The target was the anti-anti-sigma regulatory factor (antagonist of anti-sigma factor) from Oscillatoriales.

Target sequence: MTSSQAIRQPIVFQPQAGLDEATLSTIEQAVAQCDRGTLFAIDMSQVEMIDSPGLFTLVSALRTAREHGSRLAIYHLKSPVRVIFEITQLDRLFEIFDTQEAAIAAIAPELSSSNTNSDLAAA

Starting nanobody (VHH), numbered sequentially along the chain: QLQLVESGGGLVQAGGSMRLSCAASGFNPNMILGWHRQAPGKQRELVAKIIIEFPIYDDSVKGRFTISRDNTKNTVYLQMNSLKVEDTAVYYCAAITIRGSGARTYWGQGTQVTVSS

Predicted structure:
């Protein structure tokens, strides 16, 4: 519990080299165990490439977070992966940031609008 | 064999509605399916695509067009309402796969949509 409403750390996942079923399961379990309005983020710094199953994992994670009343951010996309997002225009579906700091800054205004802190619902 | 076959195009009066269908044989539910269009003298441009259940629309059609997908029929649809003359184009069904370091797009043959004033 914090007395500040300005900035809050997201729950961060850092998948290893790939985005597989284990990664999706981990995200789904964490989302189910957290309160509504929790901020989730995926640090993509270790993901060198993405294929269709990996993209399915990311979109499924987004669906799970949104069904839970939460938000999902992505940051640290490496160039090959960023190109795929741009070519497919998936960057229009996801909230993508260059850094963790940028992702936190963008998420904080929505958390600060929720005053039901320790048993929160998302805004 | 991967095949995309469009149907449903034709002539329609401005303000009218039309539904396009694309049978996507040989494709799986994880693929991105969508619609692009090419007006005379212009480059092919995105109209809409659908990823699992999430649609992405070009701003010019948002609110007027709806993309949907029926995985039991391997079919993607484009419902076009409030049609305008500027919507006149050849509409192409597309399937996008991510392989290795890039994306590959498979195209249908296209279906003509003509909107008359």
């Amino acid at each position: 519990m914090t007395s500040s409403q300005a900035i809050r750390q997201p729950i961060v996942f850092q998948p290893q080299a790939g985005l597989d079923e284990a990664t999706l399961s981990t995200i789904e379990q964490a989302v189910a165990q957290c309160d509504r309005g929790t901020l989730f983020a995926i640090d993509m710094s270790q993901v060198e490439m993405i294929d269709s199953p990996g993209l399915f994992t990311l979109v499924s994670a987004l669906r799970t977070a949104r069904e839970h009343g939460s938000r999902l951010a992505i940051y640290h996309l490496k160039s090959p992966v960023r190109v795929i997002f741009e070519i497919t225009q998936l960057d229009r579906l996801f909230e993508i940031f260059d850094t963790q700091e940028a992702a936190i800054a963008a998420i904080a205004p929505e958390l600060s609008s929720s005053n039901t802190n320790s048993d929160l619902a998302a805004a | 064999q991967l095949q995309l076959v469009e149907s449903g195009g034709g002539l329609v009066q401005a303000g009218g509605s039309m539904r396009l269908s694309c049978a996507a044989s040989g494709f799986n539910p994880n693929m991105i399916l969508g619609w692009h269009r090419q007006a005379p003298g212009k480059q092919r441009e995105l109209v809409a695509k659908i990823i699992i259940e999430f649609p992405i629309y070009d701003d010019s059609v948002k609110g007027r067009f709806t993309i949907s997908r029926d995985n039991t029929k391997n079919t993607v649809y484009l419902q076009m309402n409030s049609l305008k003359v500027e919507d006149t184009a050849v509409y192409y069904c597309a399937a996008i796969t991510i392989r290795g370091s890039g994306a590959r797009t498979y195209w249908g043959q296209g279906t003509q949509v003509t909107v008359s004033s």

All structures and changes in binding were computational predictions, and none was measured at the bench.

The first mutant changed binder Ser101 to Arg, in CDR3, and the predicted effect was to leave binding about as it was. Serine had only grazed target Met49 and Ile84, and arginine only grazed Ile84. Binder Ile51 picked up a contact with target Leu93, but the long, charged side chain itself found no close partner. The starting design remained the current lead.

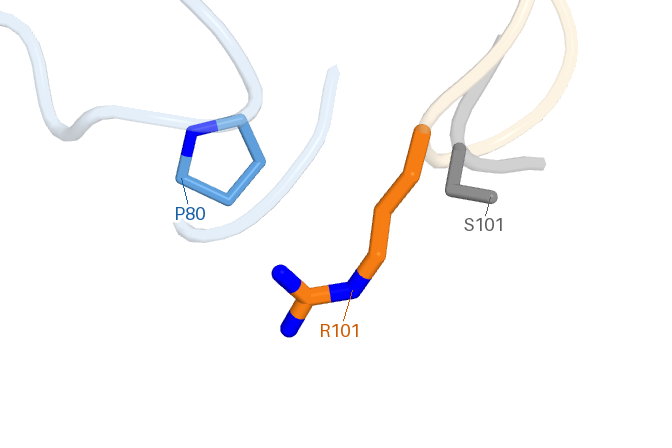
Binder Ser101 to Arg near target Pro80, with the old side chain in gray, the new one in orange and the target in blue. Dashes in these pictures mark polar contacts in a single prediction; the discussion ignores those that don't recur across predictions.

When Gly100 to Asn was applied to CDR3, binding was predicted to strengthen. Glycine had brushed target Met49 and Ile50, whereas asparagine formed a backbone-to-backbone hydrogen bond with Ile50. Neighboring binder Ser101 now lay against target Met49 and bonded to the Ile50 backbone through both its main chain and its hydroxyl. Replacing a flexible glycine may have favored a loop shape suited to this pairing. The mutant became the current lead.

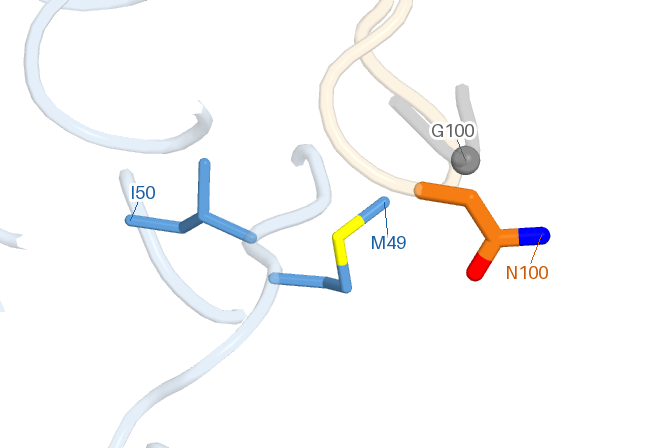
Binder Gly100 to Asn, with target Met49 and Ile50.

Carrying Asn100 to Arg, the binder formed a weaker predicted interaction than the current lead. Arginine rested on target Met49 but lacked the backbone bond to Ile50, and binder Ser101 lost its hold on both residues. New contacts from binder Ile51 to target Leu93 and binder Ile98 to target Thr88 apparently did not make up for the lost pairing. Asn100 was kept.

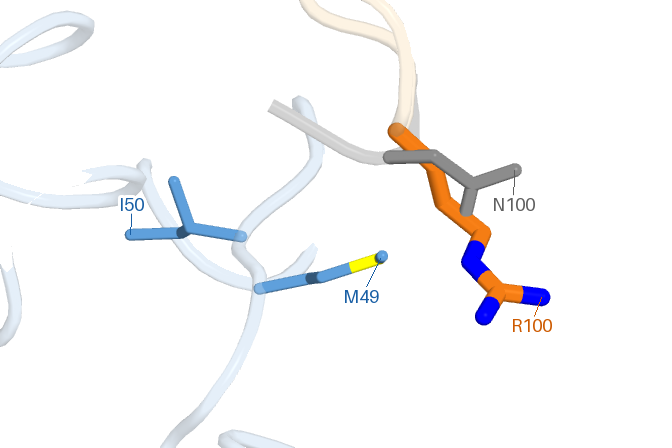
Binder Asn100 to Arg, beside target Met49 and Ile50.

What Pro55 to Thr did in CDR2 was leave predicted binding essentially unchanged. Either residue made only a glancing approach to target Leu93, and no other contact shifted. The position seemed peripheral, with no evident need for proline's rigid ring. The current lead stood.

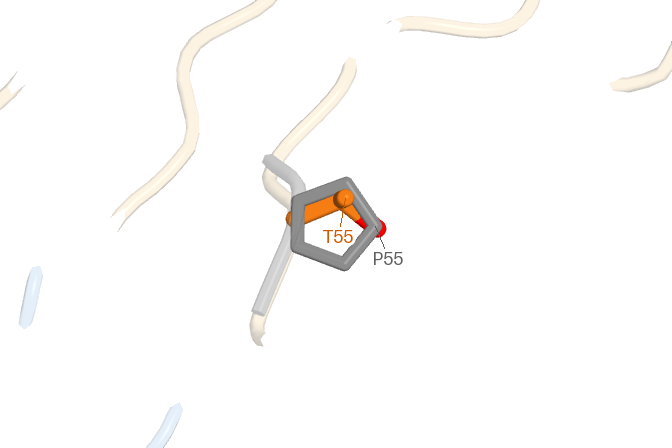
Binder Pro55 to Thr, with no target residue near enough to be drawn.

With Asn30 to His in CDR1, the hold on the target was expected to stay about the same. Asparagine had leaned on target Ser52 and Phe56, and the histidine ring also reached Pro53. Elsewhere, binder Ile51 slipped off target Val59, so gain and loss may have offset each other. The replacement was not carried forward.

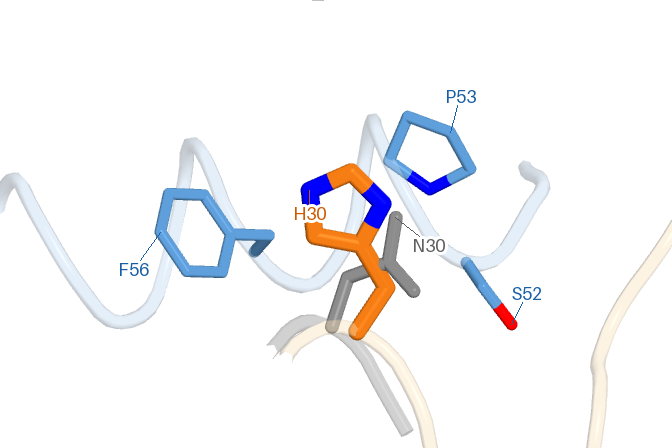
Binder Asn30 to His, with target Ser52, Pro53 and Phe56.

Carrying Asn30 to Leu instead, the binder roughly matched the current lead in predicted binding. Leucine stayed on target Phe56 and exchanged polar Ser52 for Pro53, a reasonable neighbor for a hydrocarbon side chain. Binder Ile51 again lost target Val59. Added hydrophobicity alone seemed to bring no net benefit, and Asn30 stayed.

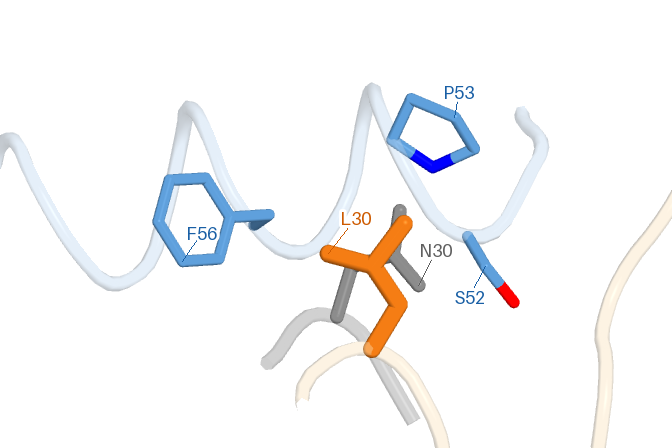
Binder Asn30 to Leu, near target Ser52, Pro53 and Phe56.

The predicted effect of Ser101 to Tyr was to weaken binding. Tyrosine kept serine's contacts with target Met49 and Pro80 but lost its hydrogen bonds to the Ile50 backbone, and binder Asn100 lost its bond there too. Binder Ile98 gained target Thr88. A bulky arginine had been tolerated at position 101 before these bonds existed, which suggested that the small serine mattered once the loop was paired with the target. Ser101 was retained.

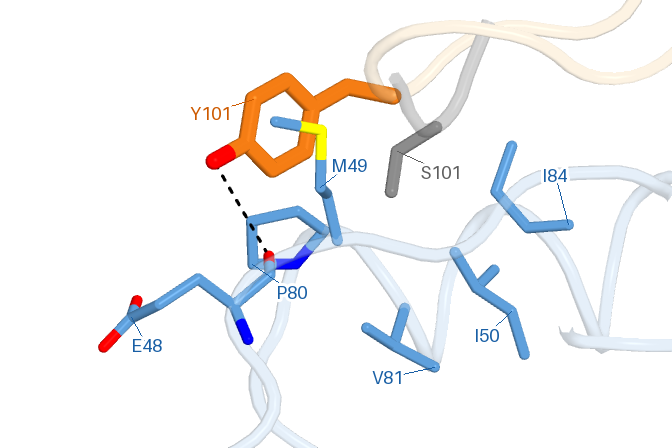
Binder Ser101 to Tyr, among target Glu48, Met49, Ile50, Pro80, Val81 and Ile84.

When Ile52 to Phe in CDR2 and Asn100 to Ser in CDR3 were applied together, binding was predicted to weaken. Phenylalanine held target Phe56 and Val59 while trading Ser60 for Leu55. Nearby, binder Asn30 lost target Phe56 and binder Ile51 lost target Val59, perhaps crowded by the ring. Ser100 touched target Met49 without the backbone bond to Ile50. Either replacement could have been responsible, and neither was kept.

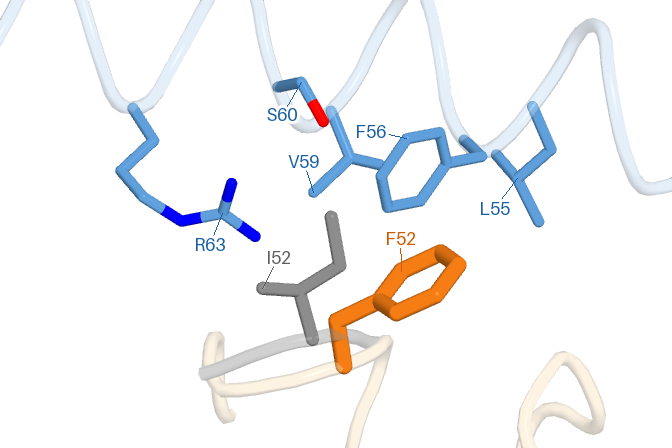
Binder Ile52 to Phe, with target Leu55, Phe56, Val59, Ser60 and Arg63.

Carrying Asn100 to Leu, the binder was modelled as binding more weakly than the current lead. Leucine spread across target Met49, Ile50 and Asp51, but its backbone no longer paired with Ile50. Binder Ile98 lost target Ile50, binder Ser101 lost target Met49, and binder Lys49 lost a hydrogen bond to target Gln89. Broader side-chain contact appeared to be a poor substitute for the backbone bond, and the mutant was set aside.

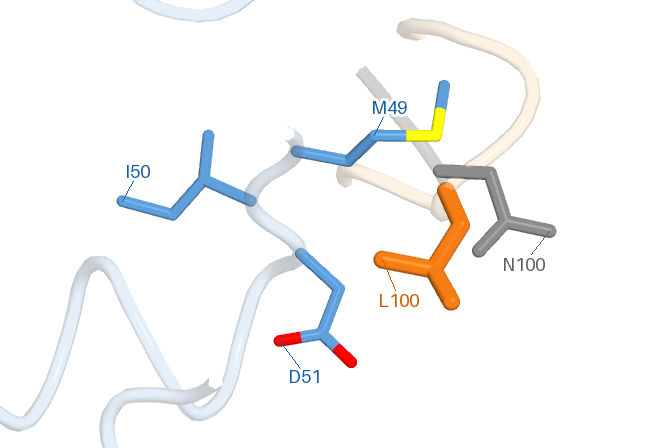
Binder Asn100 to Leu, with target Met49, Ile50 and Asp51.

What Phe54 to Tyr in CDR2 did together with Asn100 to Leu was weaken predicted binding. Tyrosine kept the ring's contacts with target Val59, Arg63 and Leu93 and added Leu62, while binder Ile51 shifted from target Val59 to Leu93. Leu100 again lacked the backbone bond to target Ile50. Since leucine had been unfavorable alone, it could account for the decline, leaving tyrosine's own effect unclear. Both were dropped.

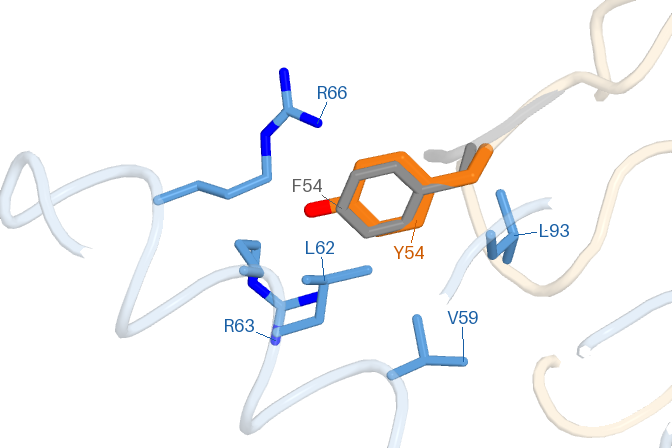
Binder Phe54 to Tyr, among target Val59, Leu62, Arg63, Arg66 and Leu93.

When Pro29 to Lys in CDR1 was combined with Pro55 to Thr, the interaction was expected to strengthen. Proline had only skimmed target Phe56, whereas lysine lay against it, plausibly using the hydrocarbon part of its side chain. Binder Ile52 also reached target Arg63. Thr55 remained at the fringe of target Leu93 and had been neutral alone, so Lys29 was the likelier contributor, although it was not tested separately. The mutant became the current lead, with both replacements.

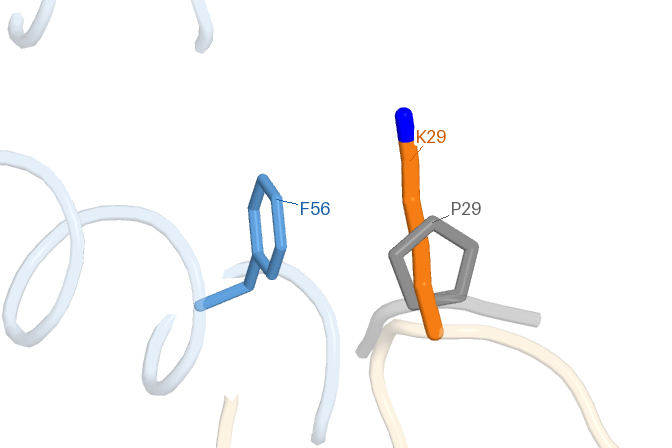
Binder Pro29 to Lys, beside target Phe56.

Carrying Ile56 to Val in CDR2 and Ala103 to Glu in CDR3, the binder had a weaker computed interaction than the current lead. The shorter valine kept target Arg92 and Leu93 but lost Gln89, which also lost its hydrogen bond from binder Lys49. Glu103 put a charged side chain against nonpolar target Ile87, which alanine had scarcely reached. Either change could have been costly, despite gains that included a bond from the binder Tyr57 backbone to target Arg92. Neither was adopted.

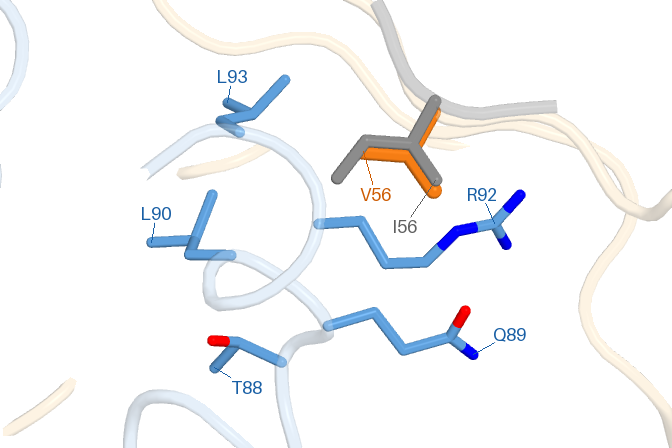
Binder Ile56 to Val, with target Thr88, Gln89, Leu90, Arg92 and Leu93.

The modelled effect of Asn100 to Met was to weaken binding. Methionine settled against target Met49, but the hydrogen bonds from binder positions 100 and 101 to target Ile50 disappeared, as did binder Ile98's contact with it. Like arginine, serine and leucine, methionine seemed unable to support the backbone geometry that asparagine allowed. The current lead was unchanged.

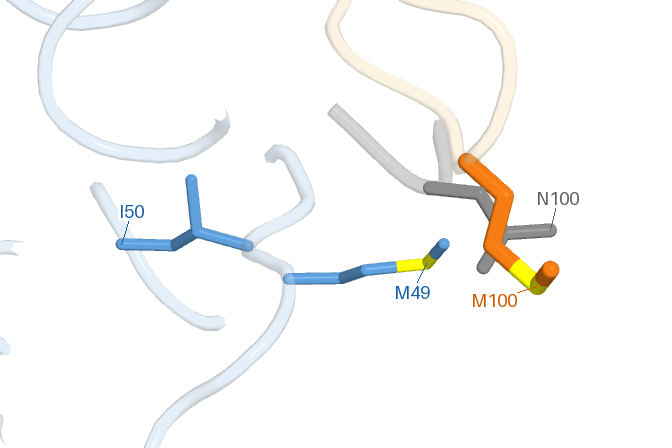
Binder Asn100 to Met, near target Met49 and Ile50.

When Ile52 to Val was applied with Arg99 to Asn in CDR3, binding was predicted to weaken sharply. Valine kept target Phe56 and Val59 but fell short of Ser60 and Arg63. Binder position 99 hardly met target Ile50 and Asp51 with either side chain, yet binder Asn100 and Ser101 both lost their main-chain pairing with target Ile50. Arg99 may have supported the loop's shape indirectly, but its role could not be separated from the trimming at position 52. The pair was discarded.

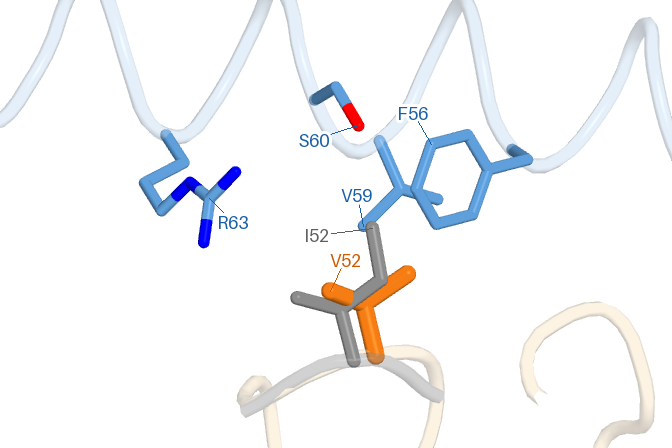
Binder Ile52 to Val, with target Phe56, Val59, Ser60 and Arg63.

Carrying Ile51 to Val in CDR2, the binder formed a predicted interaction on a par with the current lead. Although smaller, valine kept target Val59 and added Phe56 and Leu90. Among other shifts, binder Ile32 gained target Phe56 as binder Lys29 lost it, and binder Ile98 lost target Leu55. The interface seemed to absorb this conservative replacement by rearranging, and Ile51 was kept.

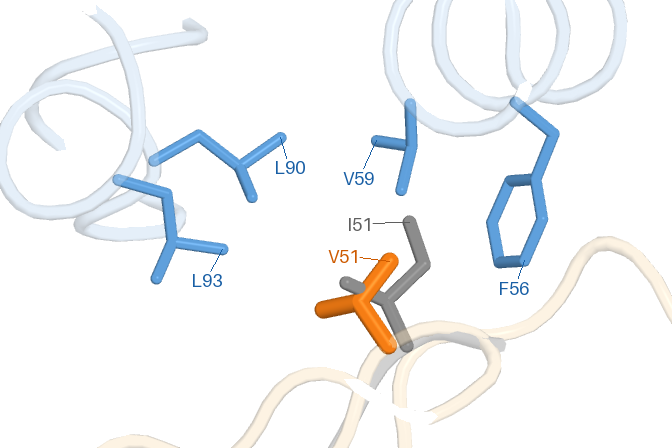
Binder Ile51 to Val, among target Phe56, Val59, Leu90 and Leu93.

What Ile52 to Trp and Glu53 to Asp did together in CDR2 was weaken predicted binding. Despite its size, tryptophan covered only target Phe56 and Val59, giving up Ser60 and Arg63, and binder Lys29 came off target Phe56. Aspartate preserved the salt bridge to target Arg63 and avoided glutamate's close approach to the similarly charged target Glu67. The contacts cast more suspicion on tryptophan, but neither replacement was tested alone. Both were left behind.

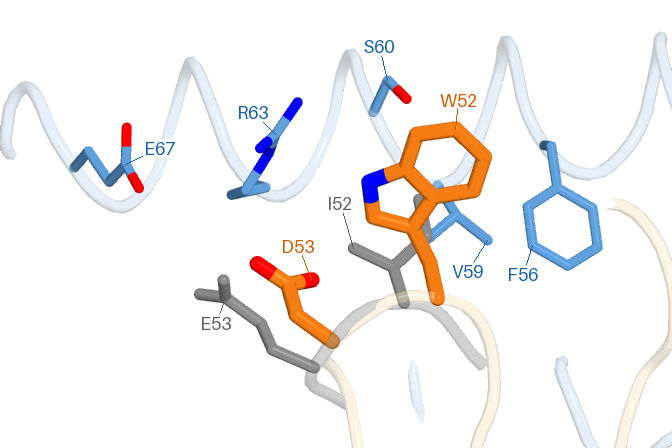
Binder Ile52 to Trp and Glu53 to Asp, with target Phe56, Val59, Ser60, Arg63 and Glu67.

When Asn30 to Tyr was applied, the hold on the target was expected to strengthen. Tyrosine kept target Ser52 and Phe56 and added Pro53, and aromatic rings generally sit well against proline and phenylalanine. Histidine had reached the same residues without benefit, so those contacts alone did not explain the gain. One possible reason was that tyrosine, unlike histidine or leucine, left binder Ile51 on target Val59, although it was also tested with Lys29 and Thr55 present. This mutant became the current lead.

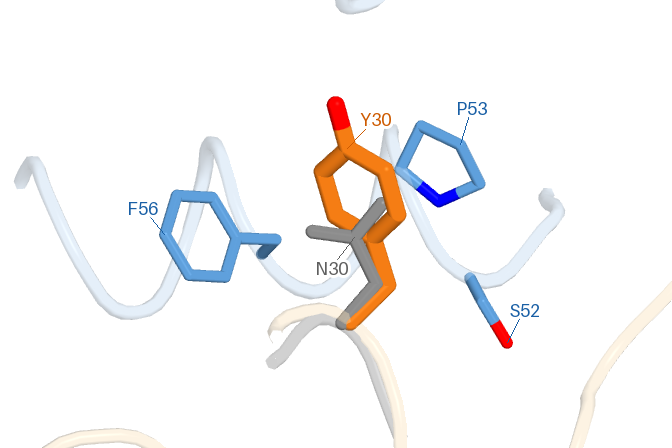
Binder Asn30 to Tyr, beside target Ser52, Pro53 and Phe56.

Carrying Ile98 to Asn in CDR3, the binder formed a far weaker predicted interaction than the current lead. Asparagine kept the backbone bonds to target Ser52 and the contacts with Asp51 and Ile84, and even added a hydrogen bond to the Ile50 backbone. However, nonpolar contact with target Ile50 and Leu55 was lost, along with the main-chain pairing of binder Asn100 and Ser101. Isoleucine had probably served as a hydrophobic anchor for the loop, and it was retained.

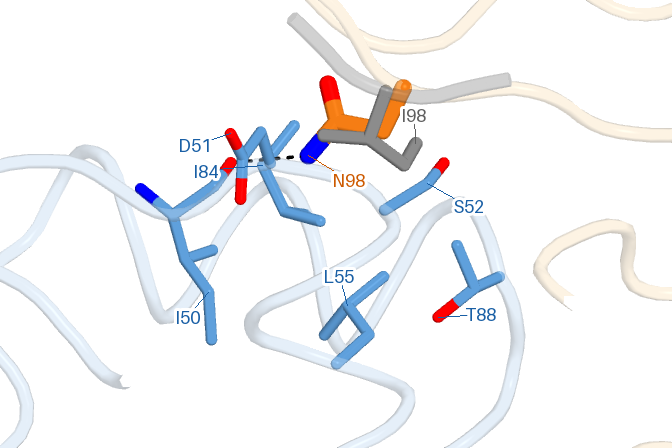
Binder Ile98 to Asn, among target Ile50, Asp51, Ser52, Leu55, Ile84 and Thr88.

The best design of the series carried Pro29 to Lys, Asn30 to Tyr, Pro55 to Thr and Gly100 to Asn. It ranked far above the start in predicted binding, and its interface was modelled with confidence.

Final sequence: QLQLVESGGGLVQAGGSMRLSCAASGFNKYMILGWHRQAPGKQRELVAKIIIEFTIYDDSVKGRFTISRDNTKNTVYLQMNSLKVEDTAVYYCAAITIRNSGARTYWGQGTQVTVSS

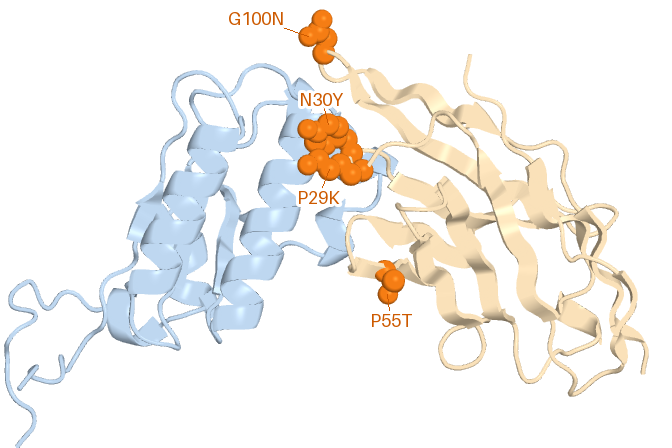
The whole final complex, with the target in pale blue, the binder in pale orange and the side chains that differ from the start as orange spheres.

Overall, the predictions favored a CDR3 that paired with the target backbone at Ile50 and Ser52, using hydrophobic isoleucine at binder position 98, asparagine at 100 and a small, hydrogen-bonding serine at 101. In CDR2, the favored design covered the target's helical surface around Phe56, Val59 and Leu93 with nonpolar binder Ile51, Ile52, Phe54 and Ile56. Binder Glu53 supplied an acid for target Arg63, and binder Lys49 hydrogen-bonded to target Thr88 and Gln89. In CDR1, the predictions favored tyrosine at 30, and probably lysine at 29, against target Phe56. Binder position 51 tolerated valine, and 55 took proline or threonine.

The predictions argued against polar asparagine at binder position 98, a bulky ring at 101, and any replacement at 100 that traded backbone pairing for side-chain contact. Less certainly, because these came only in double mutants, they also disfavored enlarging or trimming Ile52, shortening Ile56, replacing Arg99 and placing an acid at 103.